# Reading a minibinder's interface, one trial at a time

The target, from a flowering plant (Mesangiospermae), is a UDP-glycosyltransferase domain-containing protein, possibly just one domain of it: MGNMKCTRPKIILVPYPAQGHVTPMLKLAAAFNNRGFDTIMITPEYIHHQIVSYIEPKDQILCMPIPDGLDKDTPRDFFAIEMAMEKNMPVHLEGMVHKLDEDGEVVCVVVDLLASWAIEVANRCRVPVAGFWPAMLATYQMIAAIPDMVRTGLISDTG

The starting design was a 65-residue minibinder: NSSSKVVGFELFAELVDDDEGIDAFLELIAVVPSDDDMSEEEREAKAQAIRDRLAQILRDKLASQ

Predicted complex (target, then binder):
Amino acid sequence: MGNMKCTRPKIILVPYPAQGHVTPMLKLAAAFNNRGFDTIMITPEYIHHQIVSYIEPKDQILCMPIPDGLDKDTPRDFFAIEMAMEKNMPVHLEGMVHKLDEDGEVVCVVVDLLASWAIEVANRCRVPVAGFWPAMLATYQMIAAIPDMVRTGLISDTG
Amino acid sequence: NSSSKVVGFELFAELVDDDEGIDAFLELIAVVPSDDDMSEEEREAKAQAIRDRLAQILRDKLASQ
């Protein structure tokens, strides 16, 4: 009875885990937070502490880590991280989205276009998804002019 | 992508510091869960008008580069 809680709508943000991608997405998260949205940045565990150190306390951005599924001794080079994102991290993101959306509060998942693995996760969770391109629009237009079938900035050699 | 109707607009770095752009994007994601008596046709028309507004904001920013 009586717990008519005015819960703030939630926006989940999934960056590509590189500083040039994380910083613009943090600015976006702050802009949403200033407009009455709870913003949750979801990151791989190995970079979590570094990303949290970039968050200004006043911005009130929540950063939640998920496991990459790699052994602690495995170097986190480009190829290991690409494999982890495609093979290991989707189940953990899916669990996190379900947890955050328990009362239907997640209104959107904003996904870095290089973290395209997360698009399918949002679709399975039936949460609206939007892509985010952290570079200038002109750069995206140049990439998008290569074949129509490449929506994430990757060039596909298969039809 | 099965969810493209609701948020059929990709966000770009140029919008991050643009209050009108951020506000329009948030209006777009709010259109779908509306409680009003809006028909599906009316809802889609409203969403498309917002997408058109967002596209114009981006075109203006690109032209000013």
């Amino acid at each position: 009875m009586g717990n008519m809680k005015c819960t703030r709508p939630k926006i989940i943000l999934v960056p590509y885990p590189a500083q040039g991608h994380v910083t613009p997405m943090l600015k976006l998260a702050a802009a949403f937070n200033n407009r009455g949205f709870d913003t949750i940045m979801i990151t791989p565990e190995y970079i979590h502490h570094q990303i949290v150190s970039y968050i200004e306390p006043k911005d009130q951005i929540l950063c939640m880590p998920i496991p990459d599924g790699l052994d602690k001794d495995t170097p986190r080079d480009f190829f290991a991280i690409e494999m982890a994102m495609e093979k290991n991290m989707p189940v953990h993101l899916e669990g996190m989205v379900h947890k955050l959306d328990e009362d239907g509060e997640v209104v959107c998942v904003v996904v870095d276009l290089l973290a395209s693995w997360a698009i399918e996760v949002a679709n399975r969770c039936r949460v609206p998804v939007a892509g985010f391109w952290p570079a200038m629009l002109a750069t995206y237009q140049m990439i998008a002019a290569i074949p129509d079938m490449v929506r994430t900035g990757l060039i596909s050699d298969t039809g | 992508n099965s969810s493209s109707k609701v948020v059929g607009f990709e966000l770009f770095a140029e919008l991050v510091d643009d209050d009108e752009g951020i506000d329009a994007f948030l209006e777009l994601i709010a259109v779908v869960p509306s409680d009003d008596d809006m028909s599906e046709e009316e809802r889609e028309a409203k969403a498309q008008a917002i997408r058109d507004r967002l596209a114009q904001i981006l075109r203006d920013k690109l032209a000013s580069q």

Every structure and binding outcome here was computed, not measured.

At the start, a short binder strand around L11 and F12 lay against the target's strand at G131 to W133. The following binder loop reached the target's P134 to L137, as well as K27 and L28. The binder's first helix covered the target's A31, F32, R35 and F37, and its second helix touched the target's A138.

## Trial 1: Position 11

The replacement was L to N at position 11, in the binder's strand. The leucine packed against the target's L28, V110 and F132 and made backbone hydrogen bonds with G131 and W133.

Predicted affinity fell sharply, and no reliable bound structure emerged. Asparagine is close to leucine in size, but its amide probably lacked hydrogen-bond partners among these greasy side chains. The starting design remained the running best.

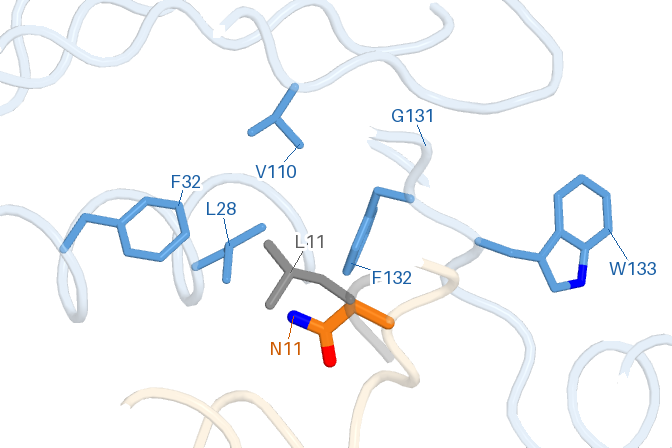
L to N at position 11 near the target's L28, V110 and F132, with the old side chain gray, the new one orange and target residues blue. In every panel, a dashed line is a polar contact in that particular model; the text counts only contacts that most of the models share.

## Trial 2: Positions 6, 11 and 13

This trial combined V to E at position 6, L to G at position 11 and A to M at position 13. The loop valine had no stable contact, the leucine sat against the target's L28, V110 and F132, and the loop alanine touched P134.

Modelled binding worsened, and the set was dropped. The binder shifted, its M13 reaching the target's P24 as well as P134, while its E6 and G11 held no lasting contacts. Losing the leucine's packing is a plausible cause, though it was not isolated.

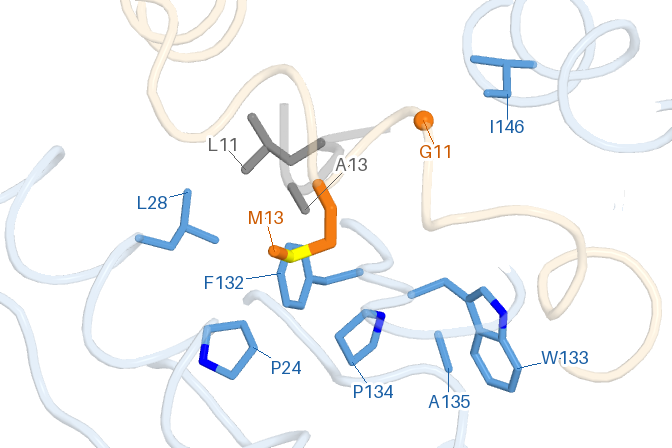
A to M at position 13 and L to G at position 11, near the target's P24, L28, F132 and P134.

## Trial 3: Positions 12, 19 and 62

The replacements were F to W at position 12, D to Q at position 19 and L to V at position 62. The strand phenylalanine lay against the target's W133 and Y140, the first-helix aspartate formed a salt bridge with R35, and the second-helix leucine touched A138.

The prediction was a weaker binder, so none was kept. In a shifted pose, the tryptophan retained only the target's W133, the glutamine offered R35 a neutral hydrogen bond, and the valine lost touch. Any of these could have contributed.

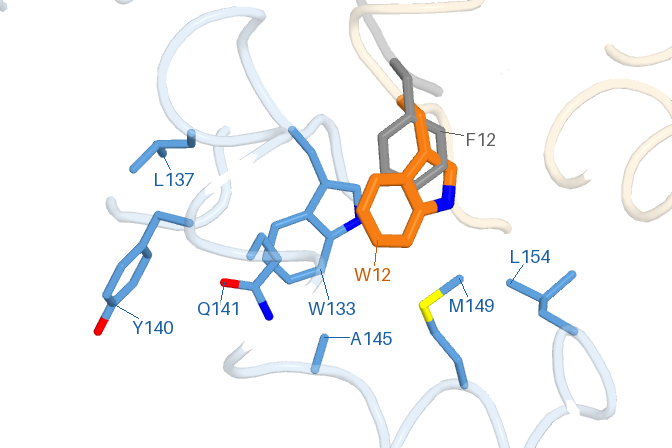
F to W at position 12, near the target's W133, L137 and Y140.

## Trial 4: Position 65

At the binder's C-terminus, the replacement was Q to Y at position 65. The glutamine had no consistent target contact.

Predicted affinity held about steady, and the running best was unchanged. The tyrosine did reach the target's M136, but a contact from a presumably mobile chain end may be worth little.

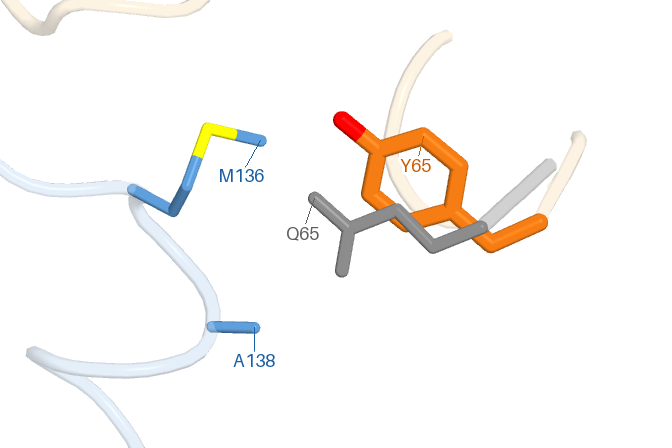
Q to Y at position 65, near the target's M136 and A138.

## Trial 5: Positions 1, 14 and 62

This trial made N to D at position 1, E to L at position 14 and L to A at position 62. The asparagine had no stable contact. The loop glutamate lay against the target's M136 and L137, hydrogen-bonding to the L137 backbone, and the leucine touched A138.

Computed binding worsened, and the variant was set aside. None of the new residues engaged the target. The binder moved, gaining contacts with the target's W133 and V107, but its L11 lost L28, F132 and the backbone bond to W133. The glutamate may have helped hold the strand in place.

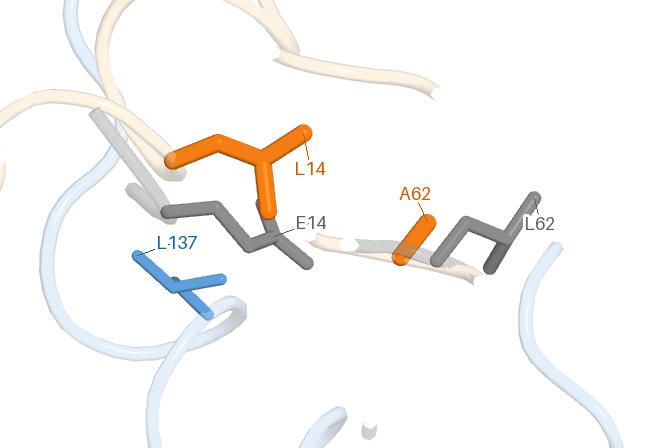
E to L at position 14 and L to A at position 62, with the target's L137 and the old binder laid onto the new pose.

## Trial 6: Position 6

The replacement was V to S at position 6, in the binder's opening loop. The valine made no lasting contact with the target.

This was predicted to be a better binder, and it became the running best. The serine only grazed the target's V129, so its contacts do not explain the gain.

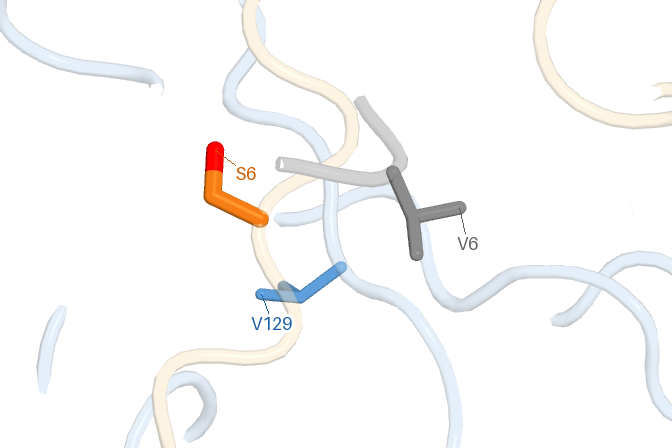
V to S at position 6 beside the target's V129, with the old binder laid onto the new pose.

## Trial 7: Positions 16, 26 and 58

The replacements were V to A at position 16, L to F at position 26 and L to V at position 58. The loop valine touched the target's K27, L28 and F132. L26, in the binder's first helix, met the target's F32, R35 and F37, while L58, in the second, met L137 and Y140.

Expected affinity dropped steeply, and the set was discarded. The alanine lost the target's F132, though the binder's A13 picked it up, and the new valine only brushed L137. The phenylalanine kept the leucine's partners, but the binder's I29 lost the target's I11. Thinner packing and crowding by the ring are both possible causes.

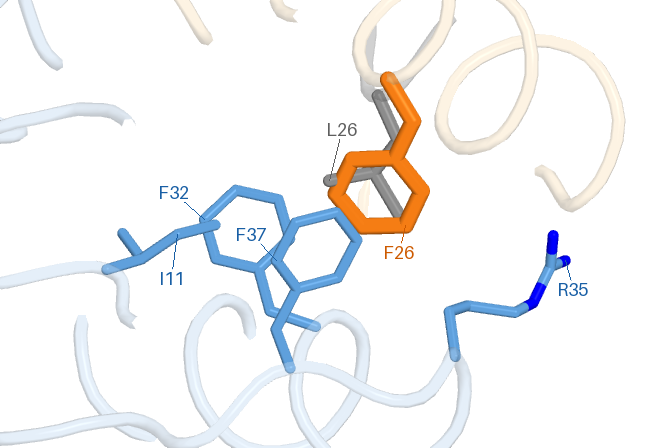
L to F at position 26, near the target's I11, F32, R35 and F37.

## Trial 8: Position 11

L to N at position 11 was tried on the design carrying S6. Here the leucine touched the target's L28 and F132, with backbone bonds to G131 and W133.

Predicted binding worsened greatly, with no dependable pose, and the leucine stayed. The serine evidently could not offset a polar group in this hydrophobic spot.

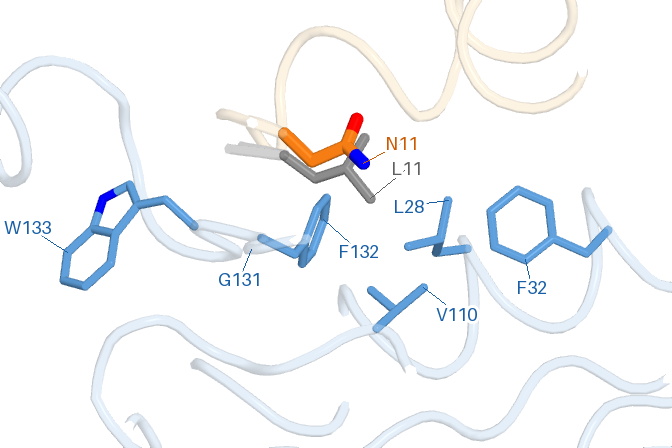
L to N at position 11, near the target's L28, G131, F132 and W133.

## Trial 9: Positions 9, 10 and 13

Three replacements fell in and around the binder's strand: F to Y at position 9, E to V at position 10 and A to T at position 13. The phenylalanine grazed the target's A130 and G131, and the glutamate grazed L113, G131 and F132. The alanine touched P134 and made a backbone bond with W133.

The model favored this variant, and all three replacements entered the running best. The tyrosine made a backbone bond with the target's G131, the valine packed against L113, G131 and F132, and the threonine kept the alanine's contacts while adding A135. The binder's K5 and V7 also settled against the target's P128, with V7 reaching V129. Valine and threonine favor extended backbones, which may have helped the strands pair, but no single replacement can be credited.

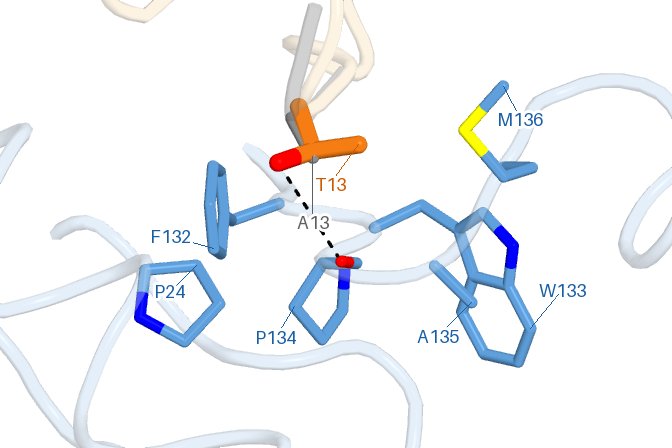
A to T at position 13, near the target's W133, P134 and A135.

## Trial 10: Position 11

L to N at position 11 was then made between the binder's new V10 and its F12. The leucine still touched the target's L28 and F132 and paired with G131 and W133.

Computed affinity fell a long way, and no credible complex formed, so the running best stood. Even with closer contacts on either side, this position seemed unable to accommodate an amide.

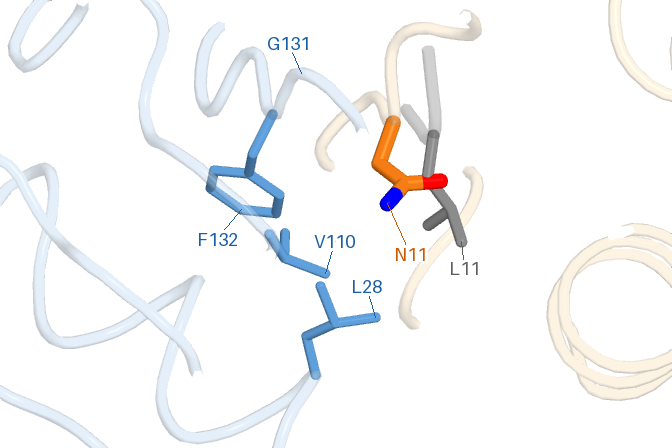
L to N at position 11, near the target's L28, V110, G131 and F132.

## Trial 11: Position 25

The replacement was F to I at position 25, in the binder's first helix. The ring lay against the target's F32, V110 and A130.

Modelled binding became much worse, and the phenylalanine was retained. The isoleucine reached only the target's F32, and the binder shifted. Its Y9 gained the target's A130, but its K5 lost P128, its V7 lost a backbone bond to V129, and its V10 lost G131. The ring probably spanned the gap between the target's helix and sheet, which a shorter, branched side chain could not.

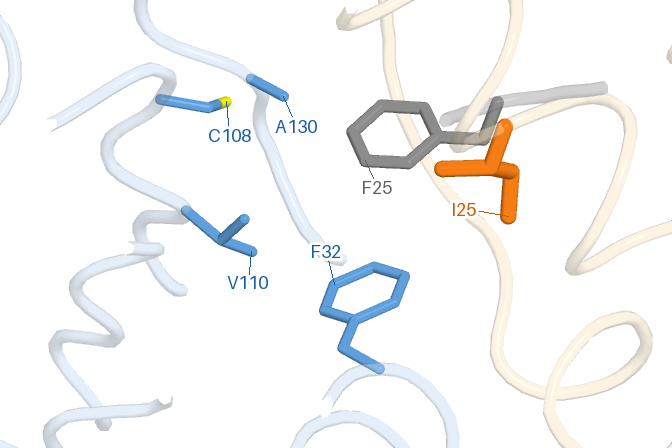
F to I at position 25, near the target's F32, V110 and A130.

## Trial 12: Positions 14, 58 and 62

This trial combined E to L at position 14, L to F at position 58 and L to F at position 62. All three original residues touched the target's L137, and the glutamate also bonded to its backbone and lay against M136.

The result was a far weaker predicted binder and was not kept. None of the new side chains held a contact, the pose moved, and the binder's L11 lost the target's F132. As in trial 5, leucine could not supply the glutamate's side-chain hydrogen bonding, though the bulky rings may share the blame.

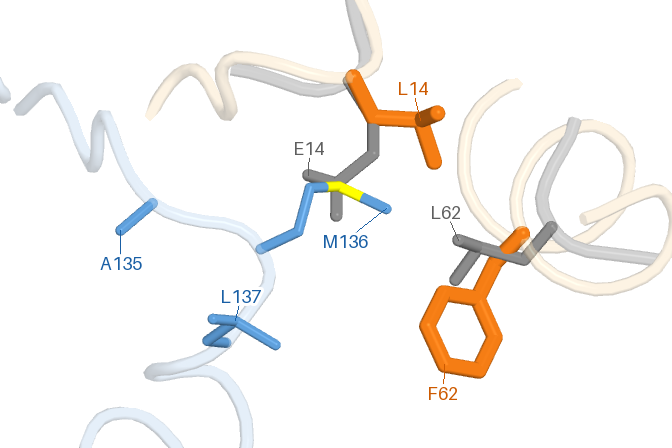
E to L at position 14 and L to F at position 62, near the target's A135, M136 and L137.

## Trial 13: Position 26

The replacement was L to P at position 26, within the binder's first helix. The leucine rested on the target's F32, R35 and F37.

Predicted affinity plunged, no trustworthy pose was found, and the leucine stayed. Proline lacks the backbone NH a helix needs, so it probably distorted the helix as well as removing the leucine's packing.

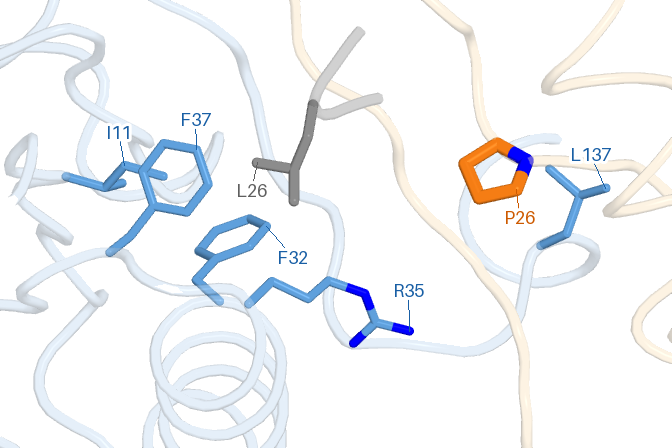
L to P at position 26 near the target's F32, R35 and F37, with the variant laid onto the earlier design's pose.

## Trial 14: Position 33

The replacement was P to N at position 33, at the far end of the same helix. The proline had no regular target contact.

Computed binding improved, making this the running best. The asparagine packed against the target's V107 and hydrogen-bonded to its backbone. The binder's I29 also reached V107, although its L11 lost F132. The new bond, and perhaps a more relaxed helix, likely secured this edge of the interface.

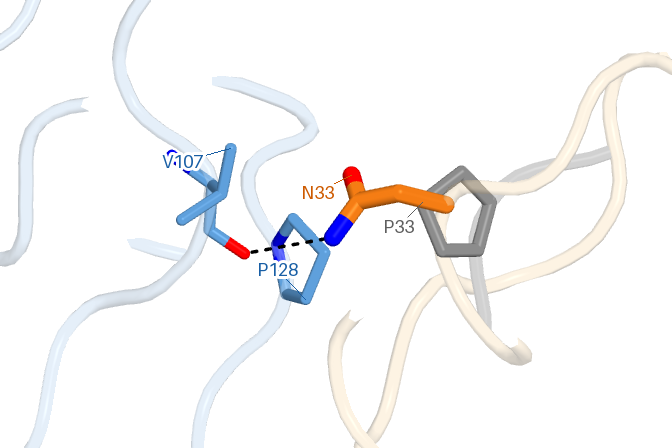
P to N at position 33, near the target's V107 and P128.

## Trial 15: Position 11

The replacement was L to F at position 11. The leucine now touched the target's L28 and kept its backbone bonds with G131 and W133.

The change was predicted to be roughly neutral and was not carried forward. The phenylalanine preserved those contacts and added the target's F132. The site apparently had room for a larger hydrophobic group without rewarding it.

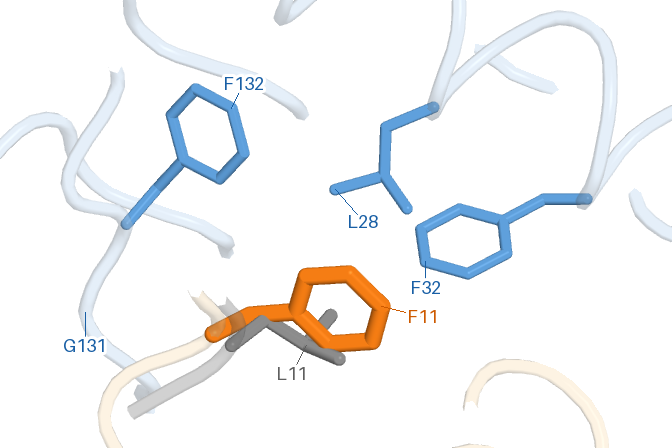
L to F at position 11, near the target's L28, G131 and F132.

## Trial 16: Position 16

The replacement was V to D at position 16, in the loop before the binder's first helix. The valine packed against the target's K27, L28 and F132.

Expected affinity fell, so the valine stayed. The aspartate kept only the target's L28, while the binder's neighboring D17 gained a salt bridge with K27. That pairing probably could not repay the cost of lost packing and a charge beside a hydrophobic patch.

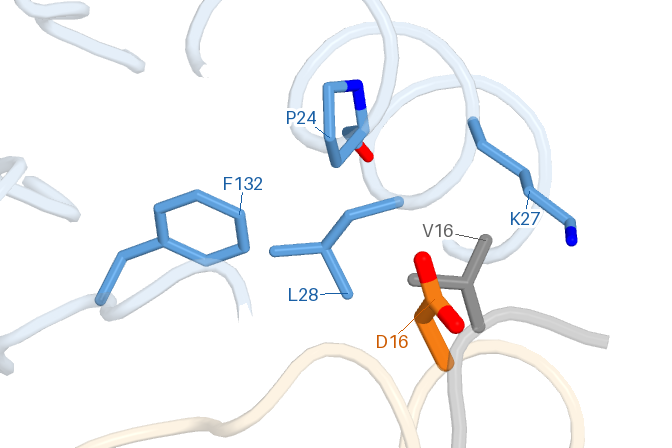
V to D at position 16, near the target's K27, L28 and F132.

## Trial 17: Positions 11, 25 and 33

The replacements were L to Y at position 11, F to P at position 25 and N to G at position 33. The leucine touched the target's L28 and paired with G131 and W133, the phenylalanine lay on F32 and A130, and the asparagine bonded to V107.

Predicted binding worsened drastically, with no convincing pose, and the set was rejected. A mid-helix proline in place of the ring is a strong suspect, but the tyrosine's hydroxyl or the loss of the asparagine could also have mattered.

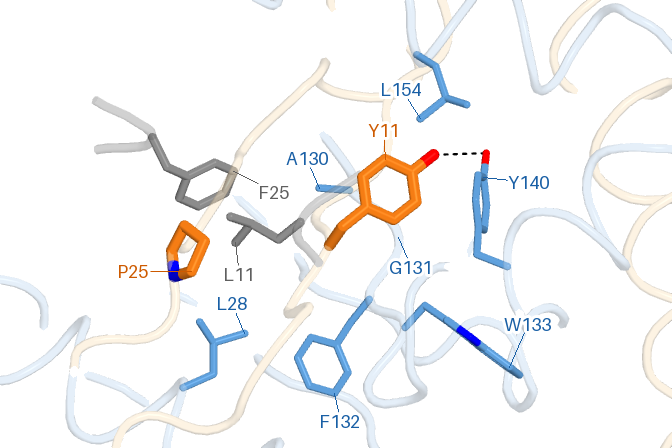
L to Y at position 11 and F to P at position 25, near the target's L28, A130, G131 and F132.

## What this target wants from a binder

The best design came from trial 14 and carried S6, Y9, V10, T13 and N33. It was predicted to bind far better than the start, with a confidently modelled interface.

Its sequence was: NSSSKSVGYVLFTELVDDDEGIDAFLELIAVVNSDDDMSEEEREAKAQAIRDRLAQILRDKLASQ

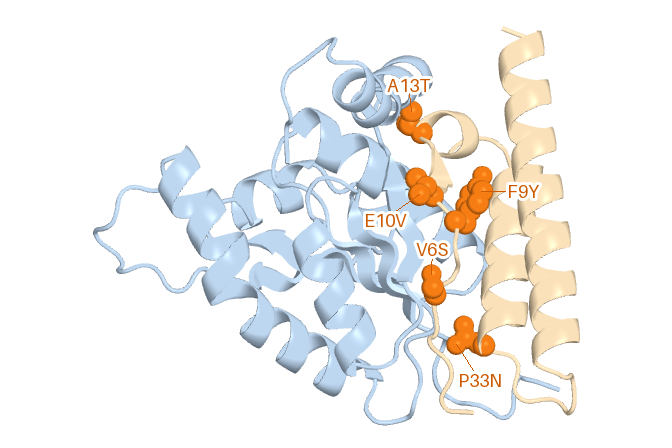
The whole final complex, with the target pale blue, the binder pale orange and side chains that differ from the start as orange spheres.

The predictions favor an extended binder segment, from positions 5 to 13, making backbone hydrogen bonds with the target's V129, G131 and W133. Position 11 suits a hydrophobic residue facing the target's L28, with leucine and phenylalanine about equal. Serine helped at position 6 for unclear reasons, while Y9, V10 and T13 were favored as a group.

Around that segment, the models favor an aromatic ring at position 25 over the target's F32 and A130, leucine at 26, and a small hydrophobic residue such as valine at 16. At the edge, asparagine at 33 can reach the backbone of the target's V107. The best design also kept F12 against the target's W133 and Y140, E14 bonded to the L137 backbone, D19 and D23 paired with R35, and leucines at 58 and 62. These were changed only in combinations or left untested, so their individual worth is less certain.

The predictions argue against asparagine at 11, aspartate at 16, isoleucine at 25 and proline in the middle of the first helix. Extra contacts at position 11 or the C-terminus brought no predicted gain, so a new contact alone is a poor reason to keep a replacement.